# Nanobody variants against an archaeal RelE/StbE toxin

The target was an archaeal RelE/StbE replicon stabilization toxin.

Target sequence: MTFKVLLDEEAYKNLKKLDHSVNLYIRSWLRKNLEGCEDPRIHGKELKGQYAGIWRYRVGDYRVCAQIRESESVILVVAIRHRSKAYGK

Starting nanobody, numbered sequentially along the chain: EVQLLESGGGEVQPGGSLRLSCAASGFTFSESFLHWYRQAPGKQREWVSTISPEGRTDYAESVKGRFTISRDNAKNTLYLQMSSLRAEDTAVYYCARLVFRAGMGFVWGQGTLVTVKP

All structures and outcomes here were predicted by computation, not measured.

## CDR2 and the CDR3 loop

Round 1 tried E54D+F100Y. The binder's E54 had hydrogen-bonded to target Q67, while F100 rested against target I54 and V78. Computed binding fell sharply, and the variant could not be placed reliably. The shorter aspartate may have missed the glutamine, or tyrosine's hydroxyl may have disturbed a nonpolar patch.

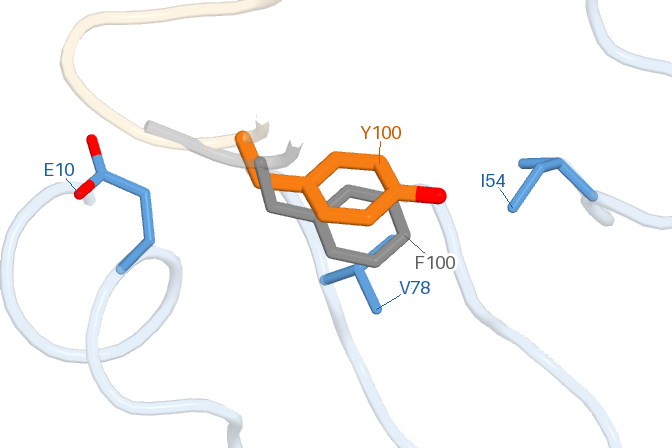
F100Y overlaid on the parent pose, with the old side chain gray, the new one orange and target E10, I54 and V78 blue. Each close-up shows one of several predicted models, with close polar atoms joined by dashes; some don't hold up in repeat predictions, and the text doesn't count them.

Round 2 made A102G+G105N in CDR3. The backbone of A102 had hydrogen-bonded to target E10, and G105 had no consistent partner. This was a far better predicted binder and became the parent sequence. G102 kept the bond, N105 grazed target G88, and the hydrogen bond from binder M104 to target Y87 now joined their backbones. The loop may have settled more favorably, through either change or both.

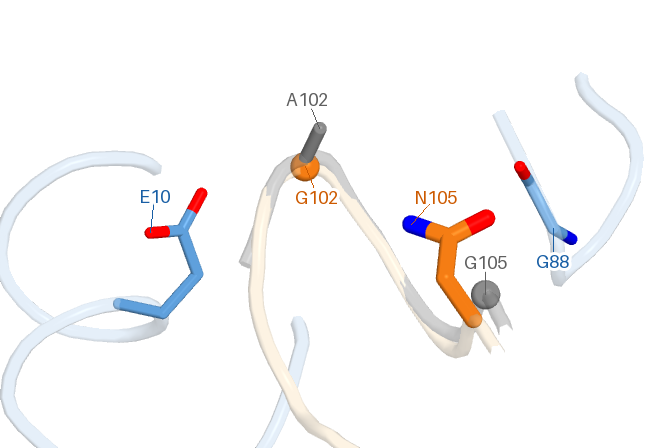
A102G+G105N beside target E10 and G88.

Round 3 introduced E31Y+F100R. E31, in CDR1, had brushed target R69, and F100 had covered target I54 and V78. The pair was predicted to be strongly deleterious. No dependable binding mode emerged, perhaps because burying arginine's charge against hydrocarbon side chains is costly.

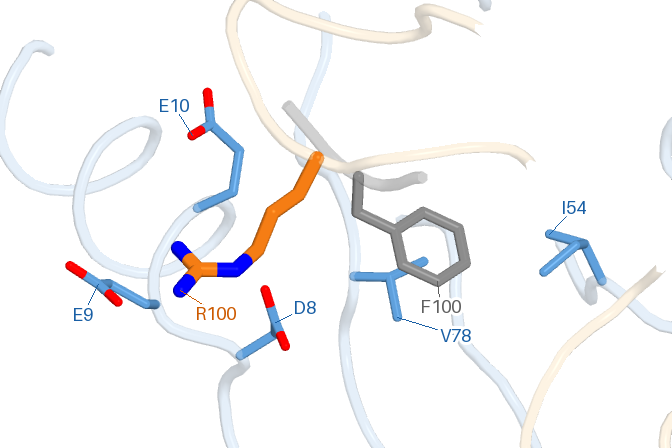
F100R overlaid on the parent pose near target E10, I54 and V78.

In round 4, D58T+G102D altered two hydrogen-bonding residues: D58 had reached the backbone of target G49, and G102's backbone had met target E10. Computed binding dropped steeply, leaving the pose uncertain. Threonine may have lost the first bond, or the new aspartate may have repelled target E10.

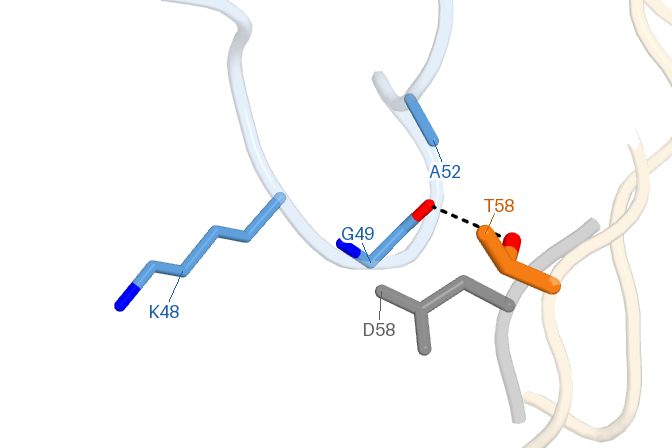
D58T with target K48, G49 and A52.

Round 5 combined R56N+L98D. R56, in CDR2, had formed a salt bridge with target E46 while lying near the like-charged target R41, and L98 had leaned on target Y51. By the model, the variant was far less likely to bind. Its contacts were unresolved, but losing a charge pair and putting an acid against an aromatic ring could both hurt.

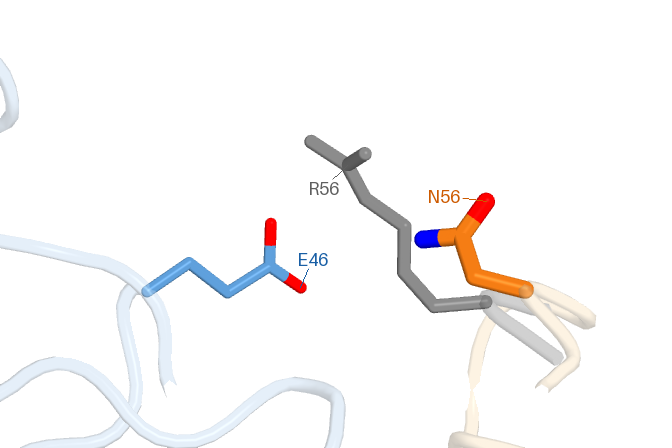
R56N overlaid on the parent pose beside target E46.

Round 6, R56H+F100G, replaced the same arginine and the ring over target I54 and V78. It gave a much poorer predicted binder with no clear placement. Histidine is shorter than arginine and mostly uncharged, and glycine would probably leave the hydrophobic patch uncovered.

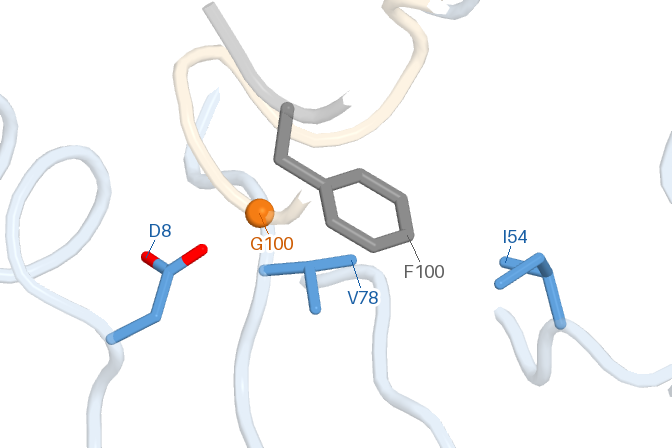
F100G near target D8, I54 and V78.

## Around target Y51 and Y87, and across to E46

Round 7 tested S52H+M104N. S52 had skimmed target A52 and G53. M104 had nestled among target Y51, I54 and Y87, with backbone hydrogen bonds to both tyrosines. The changes were predicted to be highly deleterious, and the complex was poorly defined. Asparagine may be too polar for that pocket, or histidine too bulky at position 52.

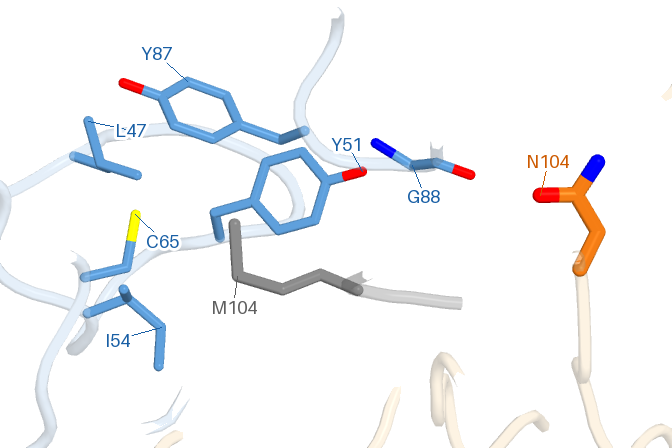
M104N overlaid on the parent pose among target Y51, I54, C65 and Y87.

Round 8 paired R56S+G102A, changing the binder's partners for target E46 and E10 respectively. Computed binding went far down, without a trustworthy pose. Alanine had supported the bond to target E10 in the starting design, so losing the arginine is a plausible cause, though a loop effect remains possible.

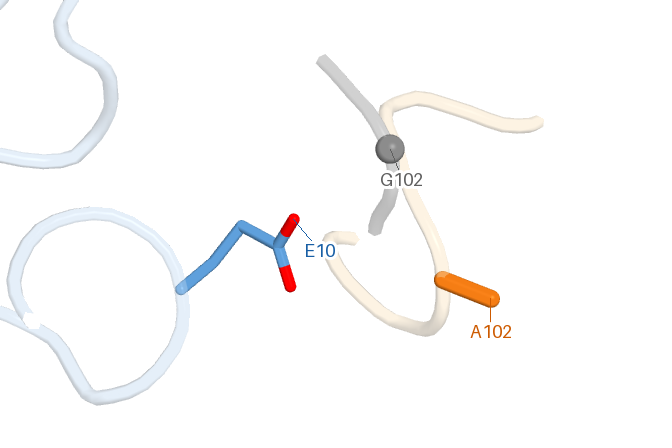
G102A overlaid on the parent pose beside target E10.

Round 9 brought G102H+M104F. G102 had bonded to target E10, and M104 had sat against target Y51, I54 and Y87. Computed binding went up, and this became the parent sequence.

F104 kept those neighbors and the backbone bond to target Y87, and also reached target C65 and A79, although the bond to target Y51 was gone. H102 only brushed target E10 and R81, while binder E31 gained a salt bridge with target R69. Fuller packing by the ring and the new charge pair may have outweighed the lost hydrogen bonds.

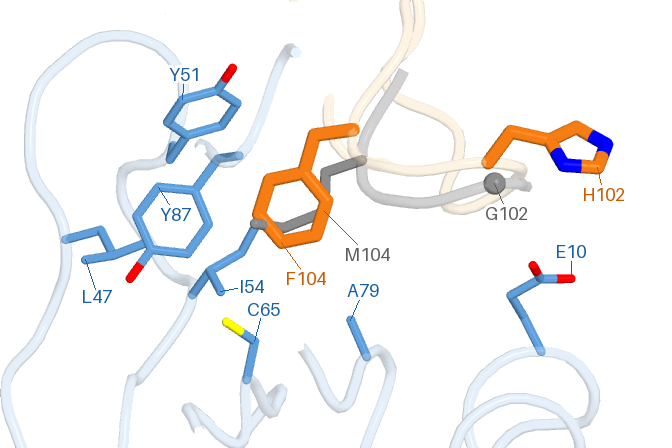
G102H+M104F with target E10, Y51, I54, C65, A79 and Y87.

## The target's E46 to I54 loop and the Q67 strand

Round 10 made R56H+F106T. R56 had paired with target E46 and lain against target G53, while F106 had contacted target Q50. The result was much less likely to bind, by the model, and had no settled orientation. Both replacements were smaller and may have loosened the hold on this target loop.

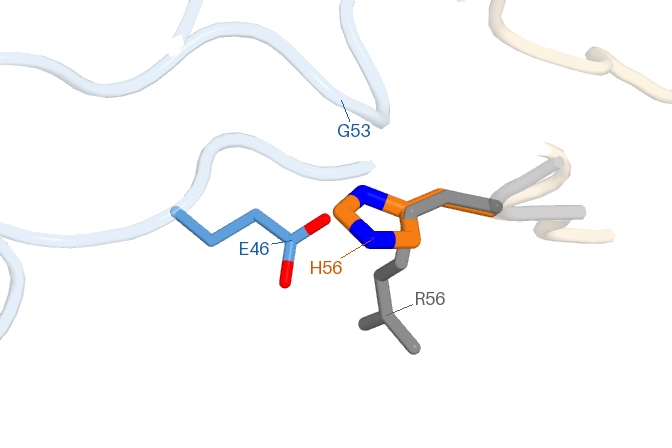
R56H with target E46 and G53.

Round 11 tried F33N+R56S, exchanging that arginine along with the CDR1 ring that had rested on target G53, I54 and Q67. Computed binding declined heavily. The new contacts could not be established, but two small polar residues would probably cover less of the target.

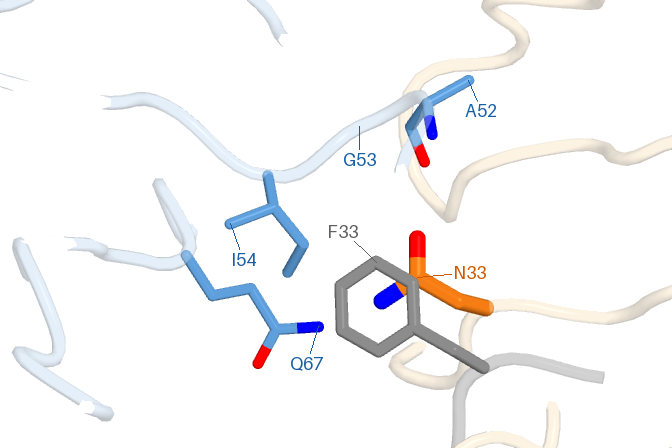
F33N facing target G53, I54 and Q67.

In round 12, F33Y+H102G added a hydroxyl to the same ring and removed the histidine that had grazed target E10 and R81. This was a far poorer predicted binder, with no reliable pose. Glycine had served at position 102 in an earlier parent sequence, which casts suspicion on the hydroxyl without isolating it.

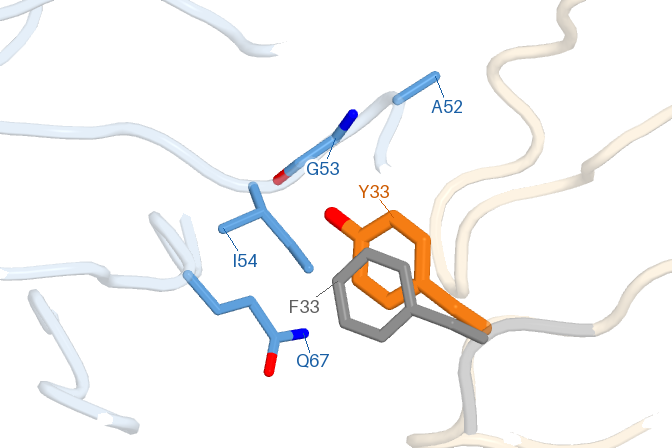
F33Y overlaid on the parent pose near target G53, I54 and Q67.

Round 13 applied E54L+F104M. E54 had hydrogen-bonded to target Q67, and F104 had occupied the pocket beside target Y87. The combination was predicted to be strongly deleterious. L54 merely brushed target I68, and M104 lacked the ring's contact with target A79 and the backbone bond to target Y87. Losses at both sites may have contributed.

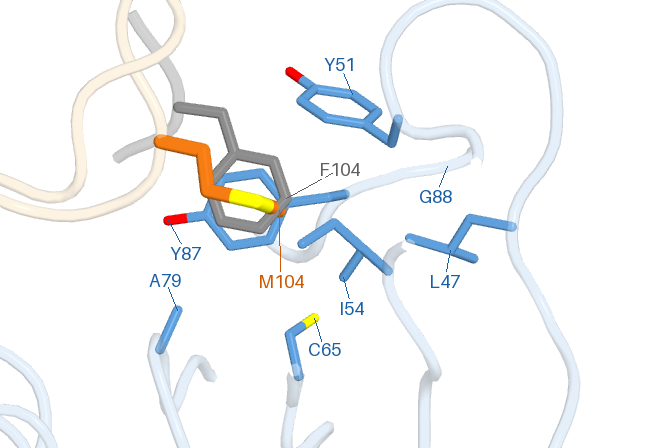
F104M among target Y51, I54, C65, A79 and Y87.

Round 14, E31G+R56S, changed the residues that had formed salt bridges with target R69 and E46. Computed binding fell a long way. G31 had no lasting contact, and S56 only skimmed target E46 and G53, suggesting that one or both charge pairs mattered.

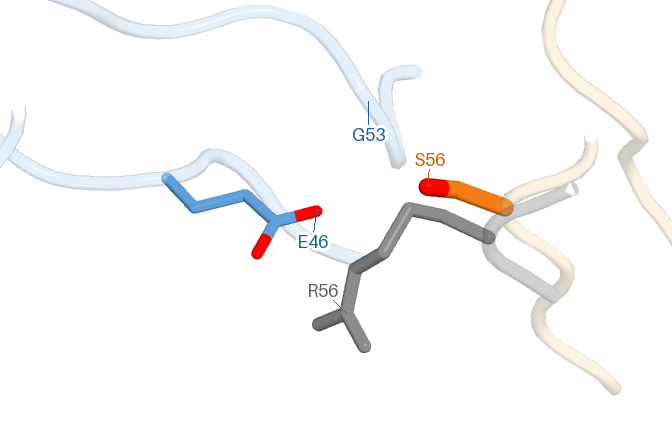
R56S beside target E46 and G53.

Round 15 introduced F33L+T50S. F33 had covered target G53, I54 and Q67, while binder T50 had bonded to the backbone of target G49 and pressed against target Q50. The model made this variant far less likely to bind and left its placement uncertain. Both changes preserved general chemistry, so size and shape may matter here.

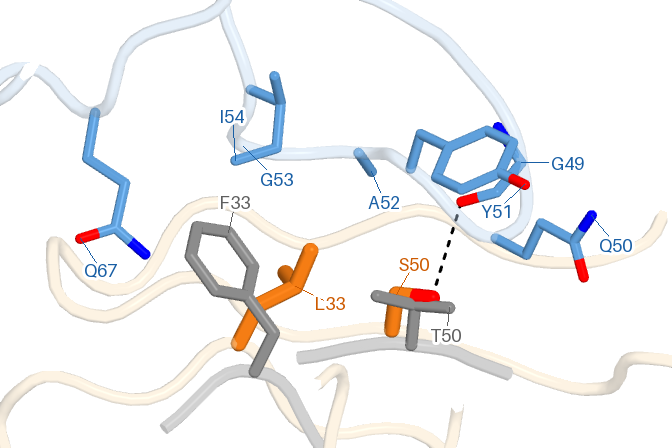
F33L+T50S with target G49, Q50, G53, I54 and Q67.

## The pocket lined by target C65 and A79

Round 16 tested G103S+F104L. G103 had lightly touched target R81 and Y87, and F104 had packed among target Y51, I54, C65, A79 and Y87. A much poorer predicted binder resulted, without a well-defined complex. Leucine may have underfilled the pocket, or serine may have restricted the loop.

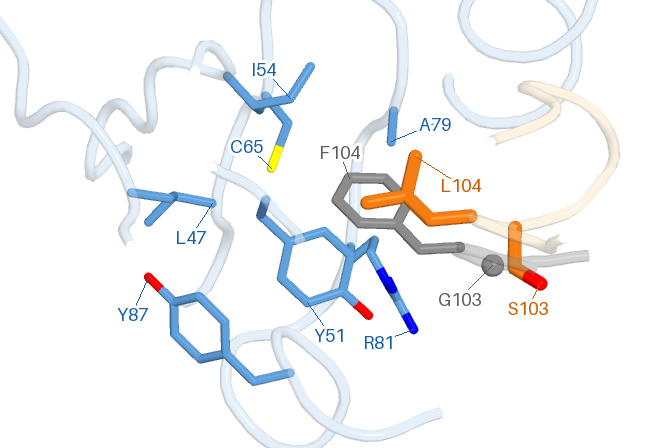
G103S+F104L near target Y51, C65, A79, R81 and Y87.

Round 17 combined R56S+F104M, replacing the partner of target E46 and the ring in the pocket. Computed binding went down sharply, and no pose was dependable. Methionine had fitted this pocket earlier, so the missing salt bridge may have been the larger cost.

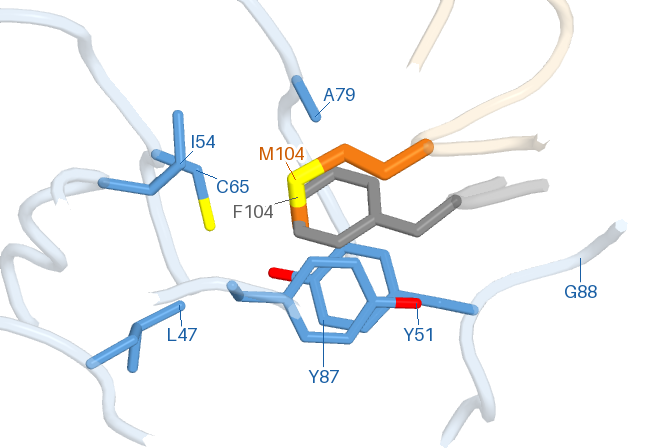
F104M with target Y51, I54, C65, A79 and Y87.

Round 18 made S52K+F104A, changing the serine that had skimmed target A52 and G53 together with the same ring. The pair was predicted to be severely deleterious. Contacts were unresolved, but alanine would probably leave a cavity, and lysine might crowd the target loop.

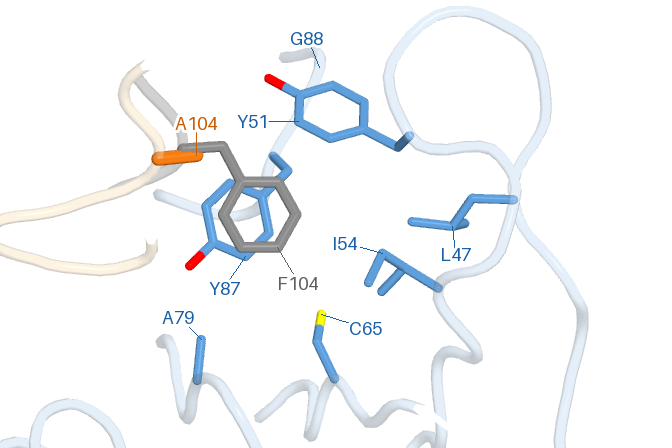
F104A surrounded by target Y51, I54, C65, A79 and Y87.

Round 19 tried E54N+F104W, at the hydrogen bond to target Q67 and in the pocket. By the model, it was far less likely to bind. N54 lost that bond and only grazed target R41, I68 and E70. W104 extended its packing to target V78 and G88 but lost the backbone bond to target Y87. The extra contact apparently did not compensate for the missing bonds.

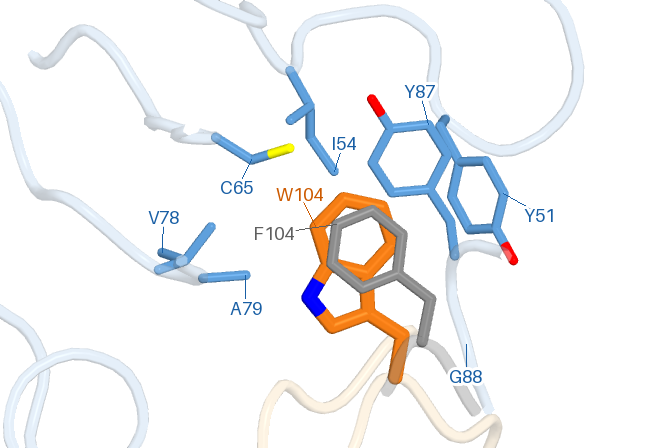
F104W among target Y51, I54, C65, V78, A79, Y87 and G88.

## What this target wants from a binder

The best design came from round 9 and differed from the start by A102H+M104F+G105N. It was a far better predicted binder than the start, with moderate confidence in its modelled interface.

Final sequence: EVQLLESGGGEVQPGGSLRLSCAASGFTFSESFLHWYRQAPGKQREWVSTISPEGRTDYAESVKGRFTISRDNAKNTLYLQMSSLRAEDTAVYYCARLVFRHGFNFVWGQGTLVTVKP

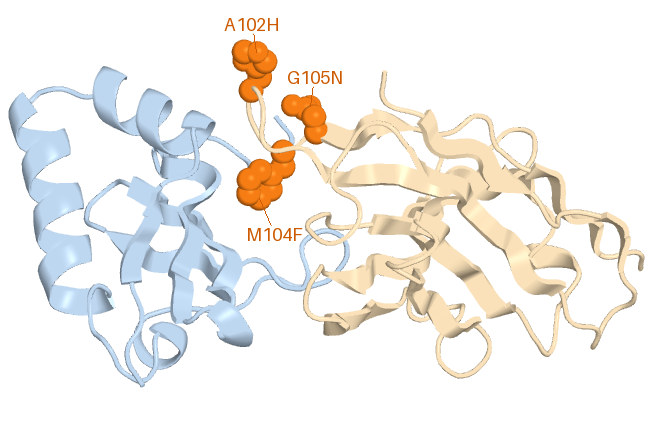
The whole final complex, with the target pale blue, the binder pale orange and side chains that differ from the start as orange spheres.

Because changes always came in pairs, preferences at single positions are inferences. The predictions favor phenylalanines at binder positions 33, 100 and 104, all gathered around target I54, with position 104 also keeping its backbone bond to target Y87. H102 and N105 accompanied the gains, though their own roles are unclear.

Around that core, they favor E31 opposite target R69, R56 opposite target E46, and E54 reaching target Q67. The target's G49 to Y51 stretch is held by hydrogen bonds from binder Y37, T50 and D58, and by nonpolar contact from binder W47, L98 and F106.

The predictions argue against making the core rings smaller or more polar, removing the charged partners, or adding bulk at the expense of hydrogen bonds.